This nanobody covers a surface of ribosomal-protein-alanine acetyltransferase made of a helix, neighbouring loops and several strands, where hydrophobic side chains lie among charged ones. Nothing here was assayed: the structures and all effects on binding come from a model.

Target: MNYPIAALPQLETDRIILREISQDDALGMFNYAKRENVGPKAGWPPHEQIEQTSEIIKNMQESMLTETNIGVWAIVHKDDQKMIGTVGLHRLDQKKECVELGYVLSPDYCGQGLMKEACTTLIRWCFEDLQLYRLECGHFEFNTQSKRVIEKLGFRFEGISRKKVVLLDGSRCDLYNYSILKPEYNSKKLPW

Starting binder: QVQLVESGGGLVQPGGRLRLSCAASGFFFSMAIMQWYRQSPGTERELVAAISFNGGSTDYGDSVKGRFTISRDNAKTTVYLEMNSLKPEDTATYYCSAEIMFIDYWGRGTQVTVSS

Predicted structure:
Amino acid sequence: MNYPIAALPQLETDRIILREISQDDALGMFNYAKRENVGPKAGWPPHEQIEQTSEIIKNMQESMLTETNIGVWAIVHKDDQKMIGTVGLHRLDQKKECVELGYVLSPDYCGQGLMKEACTTLIRWCFEDLQLYRLECGHFEFNTQSKRVIEKLGFRFEGISRKKVVLLDGSRCDLYNYSILKPEYNSKKLPW
Amino acid sequence: QVQLVESGGGLVQPGGRLRLSCAASGFFFSMAIMQWYRQSPGTERELVAAISFNGGSTDYGDSVKGRFTISRDNAKTTVYLEMNSLKPEDTATYYCSAEIMFIDYWGRGTQVTVSS
């Protein structure tokens, strides 16, 4: 794989720009991260104050382009000129040429195909430019919205990690695991 | 900057006890899932224990369940691992880890050696 790299690329689609996250994104992120129906679906608590969001962005910036983490893009909606979510590449294993895709979108922008649009441009960069072999993604058993996104992106189901996740309320849930391999991408068998 | 500093490792006889500590700084500790991992030479890192950000839920690897206890003190920004009934197979480098919104942070590790 072509790593390390000097900077995260800016990527553009019809409706969105993916760019490196910055402190200017703190208000946009806080507006969705404070909501109770966002973070818990991905295992993190709602943000209680904007200073928590700013510190998390600082942590994201400090962790960018390391041996174990690639980084976080802000999703910017062109027409509304708003930061509306993130996509990120995490848990990098350079020897296995493997990384995990993570994402979140404001509930105000769900149901419009924007997450699929963001993820397809990032996946293309992963296999064409980064030269990744294996891209991983997953969702909690109850997160049917994320399941639909993962399936529309053409990820292959690999199995269930039984009761692996401990939720905020102390209950356990299954983790559903998926991947895309470089041969599947190169053969153009993905549904987009 | 995020820092995780482990301490409390050492040499102990089989059946012995140790307490590991991990001092954390550079992030909102109460927003992080804290974990202990271990690694022996020639193996992959394995999960030993995990604790939720408020301490309300814990999880353990099968080989240590019932013998090890994870806890946290959010006021001191410190996570602990109480290790009882230690066995030679527990010999490893033990790493503290924090997870914040998909990003994993690691300490440098502390050595635990269990031998007669």

Numbering runs sequentially along each chain, without an antibody scheme. Every swap is in the binder, and each mutant is built on and compared with the reference, the best design so far.

## Position 104

The first mutant changes aspartate 104 to tryptophan. This CDR3 aspartate forms a salt bridge with target Arg91. Does the swap give the target a stronger partner?

Prediction: No, a weaker one. Tryptophan rests against Arg91, and binder Tyr105 loses its hydrogen bond to target Ser63. A bulky, neutral ring probably suits the arginine less than a carboxylate does.

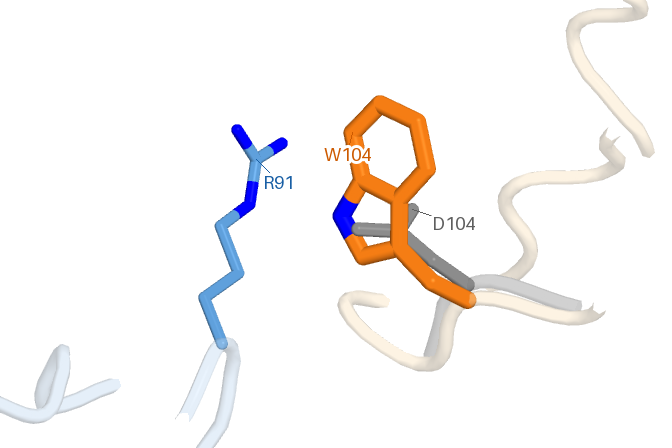
Aspartate 104 to tryptophan beside target Arg91, with the old side chain gray, the new one orange and the target blue. These views use one predicted model apiece and draw its polar contacts as dashes; only those that persist from model to model count as bonds in the text.

## Position 52

Next comes serine 52 to asparagine, at a CDR2 position with no steady target contact. How would you rate this swap?

Prediction: Beneficial, most likely, and it becomes the reference. Asparagine only grazes target Leu167 and Leu168. Elsewhere some contacts fade, while binder Val2 reaches target Asn59 and binder Phe102 reaches target Ala42, so the gain may come from a shift in seating.

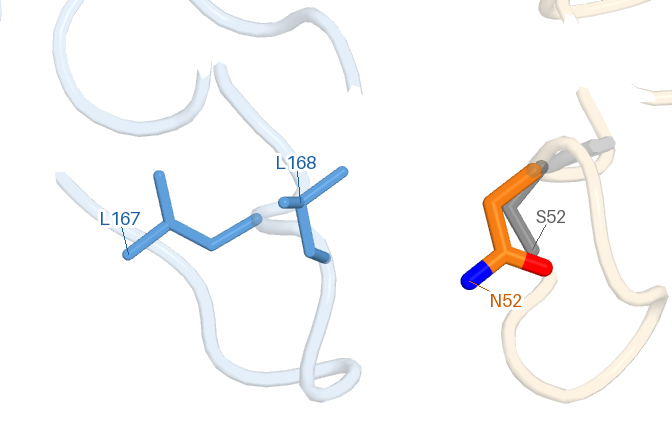
Serine 52 to asparagine, with target Leu167 and Leu168.

## Position 57

Binder Ser57 lies against target Val166 and Gly170, hydrogen-bonding to the latter's backbone. Is serine 57 to glycine a gain-of-affinity swap?

Prediction: No, it reduces affinity. Glycine only brushes those residues. Removing the hydroxyl and loosening CDR2 could both contribute.

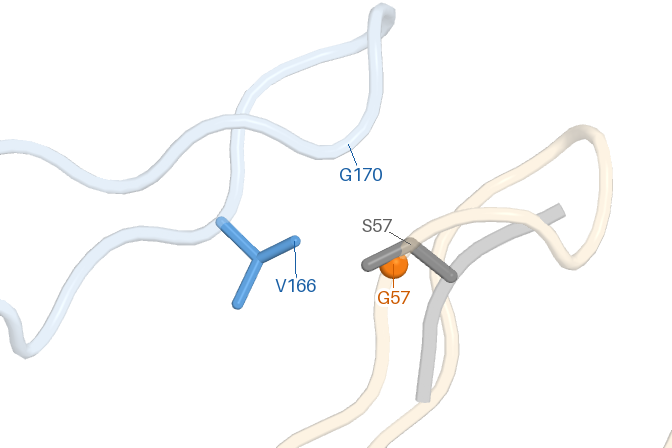
Serine 57 to glycine, with target Val166 and Gly170.

## Positions 27 and 99

This mutant pairs phenylalanine 27 to tyrosine with glutamate 99 to serine. In CDR1, Phe27 skims target Glu55 and Asn59; in CDR3, Glu99 forms a salt bridge with target Arg91. Is this the better binder?

Prediction: No, much worse. Tyrosine remains peripheral, serine hardly reaches Arg91, and binder Gly26 and Phe28 lose contacts with the target helix. The missing bridge and disturbed CDR1 are both plausible causes.

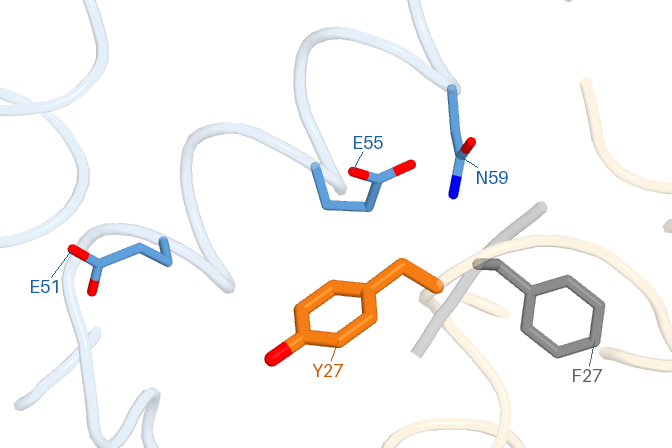
Phenylalanine 27 to tyrosine, with target Glu51, Glu55 and Asn59.

## Positions 103 and 104

Binder Ile103 nestles against target Met60 and His90, and binder Asp104 pairs with target Arg91. Suppose we introduce isoleucine 103 to methionine and aspartate 104 to glutamine. What happens to binding?

Prediction: It stays about the same, and the reference stands. Methionine touches target Asn59 and Met60, while glutamine barely meets Arg91. Either this salt bridge is dispensable here or methionine offsets its loss.

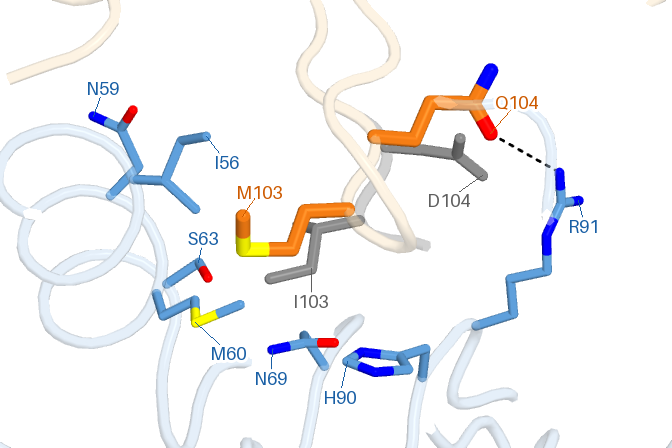
Isoleucine 103 to methionine and aspartate 104 to glutamine, with target Met60, His90, Arg91 and neighbours.

## Position 56

In CDR2, Gly56 has no lasting target contact. Does glycine 56 to serine make a stronger partner?

Prediction: No, a weaker one. Serine skims target Leu168, Asp169 and Gly170, and binder Phe102 leaves target Ala42. The loop may shift slightly, but the contacts offer no clear cause.

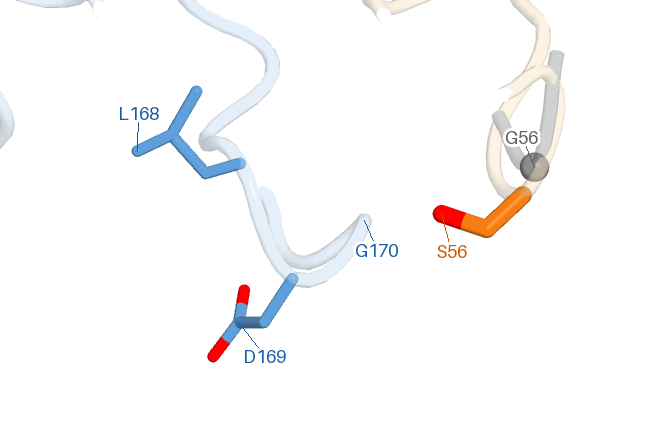
Glycine 56 to serine, with target Leu168, Asp169 and Gly170.

## Positions 29 and 56

Now phenylalanine 29 to methionine, in CDR1, accompanies glycine 56 to serine. Neither old residue steadily touches the target. How would you rate the pair?

Prediction: Beneficial, most likely, and both swaps join Asn52 in the reference. Methionine makes no steady contact, serine grazes target Leu168, and binder Met31 regains target Ile56. Since serine alone fared worse, methionine appears to make the difference, perhaps by reshaping CDR1.

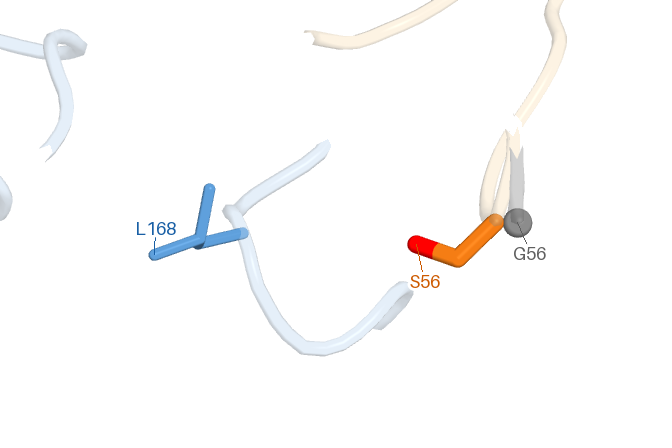
Glycine 56 to serine, with target Leu168.

## Positions 33 and 99

Here the swaps are isoleucine 33 to threonine and glutamate 99 to aspartate. CDR1's Ile33 brushes target Gly43, and Glu99 bridges to target Arg91. Does affinity improve?

Prediction: No, it falls. Threonine has no steady contact, but aspartate keeps the bridge. The shorter acid or the loss of hydrophobic bulk at 33 might be responsible.

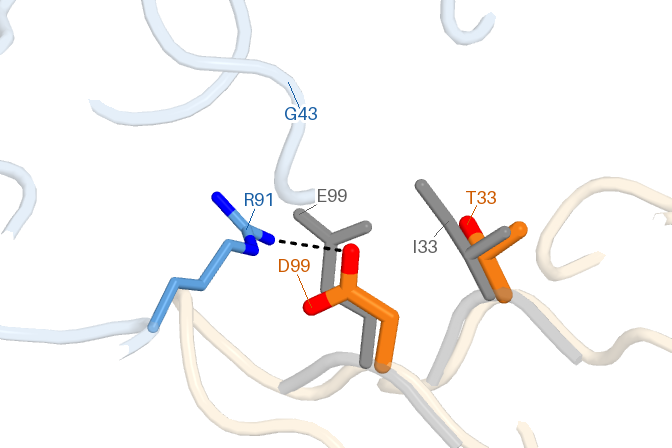
Glutamate 99 to aspartate and isoleucine 33 to threonine, with target Arg91 and Gly43.

## Position 28

CDR1's Phe28 lies along target Glu51, Gln52 and Glu55 on the helix. Does phenylalanine 28 to methionine give the better binder?

Prediction: No, a far worse one. Methionine keeps Gln52 and Glu55 but misses Glu51, and binder Val2, Met31 and Phe102 also lose contacts. A flat, rigid ring probably covers these side chains' carbon stretches better than a flexible chain.

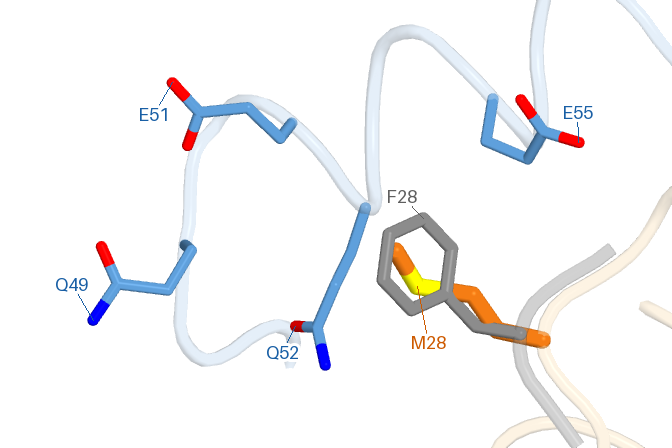
Phenylalanine 28 to methionine, with target Gln49, Glu51, Gln52 and Glu55.

## Positions 102 and 105

In CDR3, Phe102 sits against target Ala42, His90 and Gly102, while Tyr105 touches target Ser63 and Asn59, hydrogen-bonding to the latter's backbone. What happens with phenylalanine 102 to arginine plus tyrosine 105 to leucine?

Prediction: Binding decreases. Arginine forms a salt bridge with target Glu100 but loses Ala42 and approaches the similarly charged target Arg91. Leucine only grazes Ser63. Repulsion, poorer packing or the lost hydrogen bond could outweigh the new bridge.

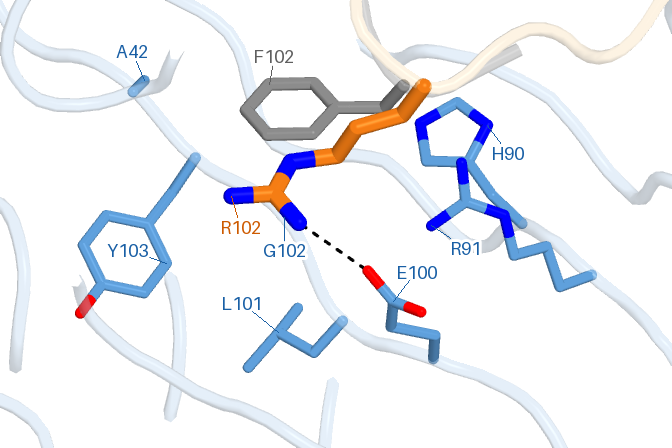
Phenylalanine 102 to arginine, with target Ala42, His90, Arg91, Glu100 and neighbours.

## Positions 33 and 103

Binder Ile33 skims target Gly43, and binder Ile103 leans on target Met60 and His90. Do isoleucine 33 to glutamine and isoleucine 103 to asparagine together make a stronger partner?

Prediction: No, a weaker one. Glutamine finds no steady contact, and asparagine hydrogen-bonds to His90 but gives up Met60. Lost hydrophobic packing at either position may explain the drop.

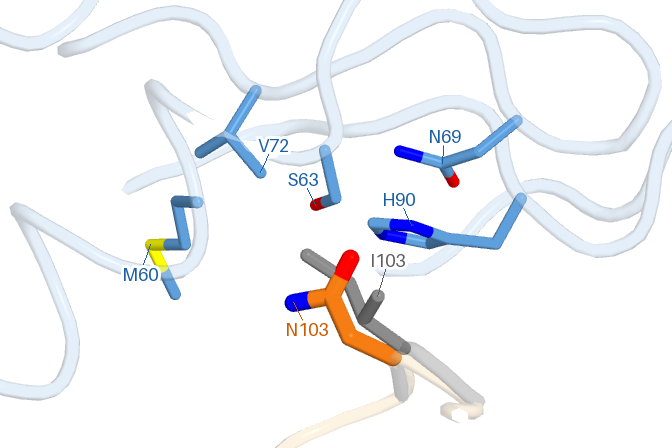
Isoleucine 103 to asparagine, with target Met60, His90 and neighbours.

## Position 28 again

Consider phenylalanine 28 to glutamate, replacing the ring that covers target Glu51, Gln52 and Glu55. How would you rate it?

Prediction: Harmful, most likely. Glutamate merely brushes Gln52, and binder Met31 loses that same residue. The missing ring is again the likely cause, and nearby acids may repel the newcomer. The contacts do not explain why methionine costs more.

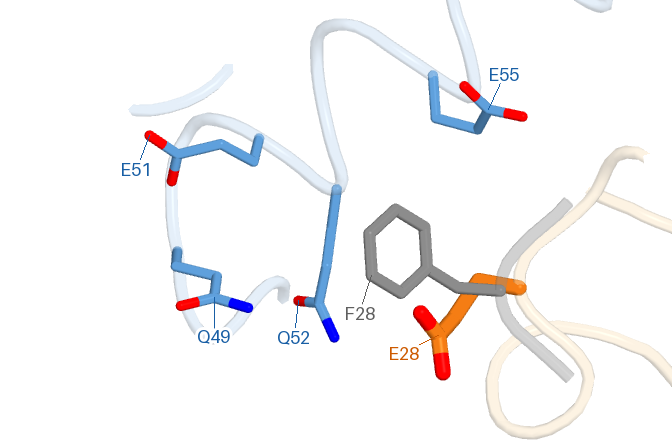
Phenylalanine 28 to glutamate, with target Gln49, Glu51, Gln52 and Glu55.

## Positions 103 and 104 again

Isoleucine 103 to methionine and aspartate 104 to glutamine return, on a reference now carrying Met29 and Ser56. The old residues still engage target Met60, His90 and Arg91. Is there a gain in affinity?

Prediction: No, affinity drops. Methionine keeps Met60 but not His90, glutamine hydrogen-bonds to Arg91, and binder Met31, Phe102 and Tyr105 lose contacts. This pair was neutral earlier, so its effect seems to depend on the surrounding sequence.

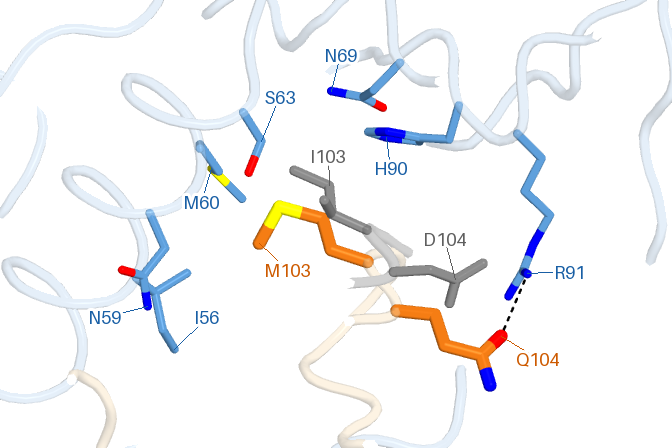
Isoleucine 103 to methionine and aspartate 104 to glutamine, with target Met60, His90, Arg91 and neighbours.

## Position 53

CDR2's Phe53 spans target Trp44, Pro45 and Leu168. Does phenylalanine 53 to proline yield the better binder?

Prediction: No, a much worse one. Proline retains only Leu168. It is probably too small to span these hydrophobic loop residues, and may also constrain the CDR2 backbone.

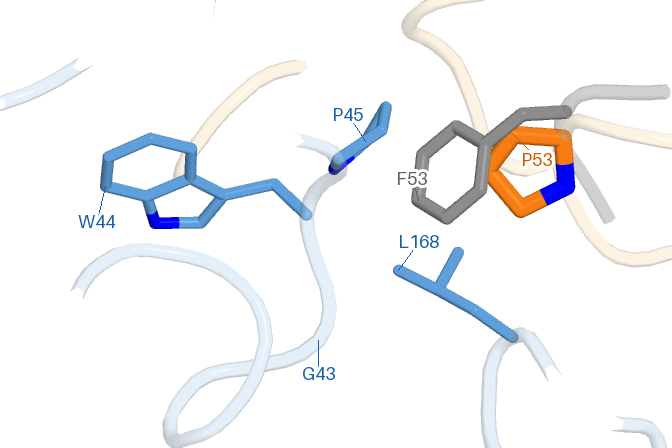
Phenylalanine 53 to proline, with target Gly43, Trp44, Pro45 and Leu168.

## Position 53 again

Suppose we introduce phenylalanine 53 to isoleucine, where the ring meets target Trp44, Pro45 and Leu168. What happens to binding?

Prediction: It decreases, though less than with proline. Isoleucine holds Pro45 and Leu168 but misses Trp44, suggesting that this patch rewards an aromatic ring's reach as well as hydrophobicity.

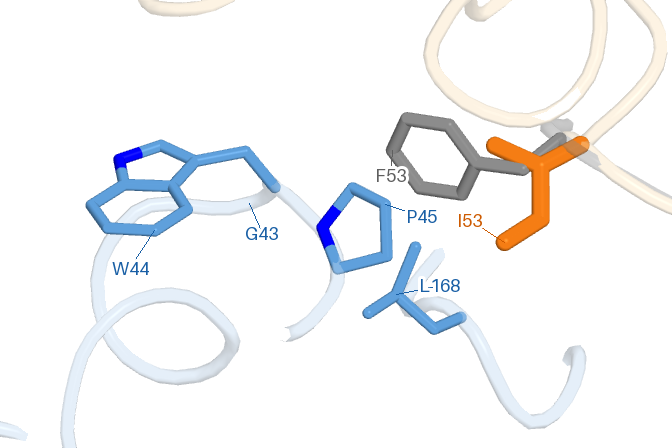
Phenylalanine 53 to isoleucine, with target Gly43, Trp44, Pro45 and Leu168.

## What the target wants

The best design carries serine 52 to asparagine, phenylalanine 29 to methionine and glycine 56 to serine. It is predicted to bind far better than the start, with a confidently modelled interface.

Final binder: QVQLVESGGGLVQPGGRLRLSCAASGFFMSMAIMQWYRQSPGTERELVAAINFNGSSTDYGDSVKGRFTISRDNAKTTVYLEMNSLKPEDTATYYCSAEIMFIDYWGRGTQVTVSS

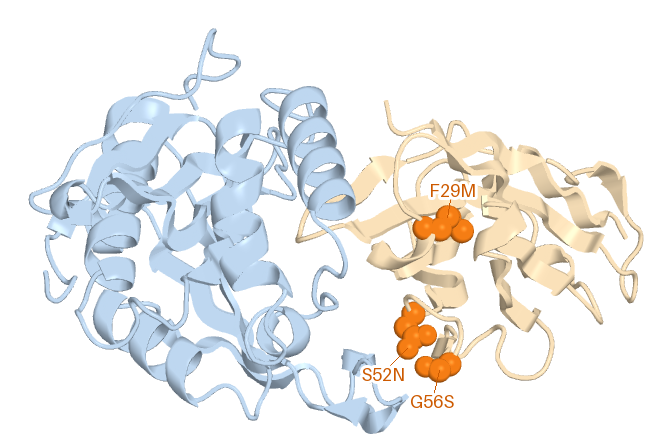
The final complex, target pale blue and binder pale orange, with the changed side chains as orange spheres.

The predictions most clearly favor aromatic rings at binder position 28, against the target helix, and at 53, across target Trp44, Pro45 and Leu168. They also favor serine over glycine at 57. The gains come from positions with little direct contact, and the benefit of Ser56 itself remains unestablished.

In CDR3, the favored design places hydrophobic residues at 100 to 103 against target Ala42, Trp44, Ile56, Met60 and His90, with Tyr105 bonded to target Asn59. Binder Glu99 and Asp104 pair with target Arg91, and binder Asp59 with target Arg172. Support for these choices is less direct, since most were changed in pairs or never varied.

The predictions argue against replacing the rings at 28 and 53 or putting tryptophan at 104. More tentatively, they discourage polar residues at 33 and 103, and positive charge near target Arg91.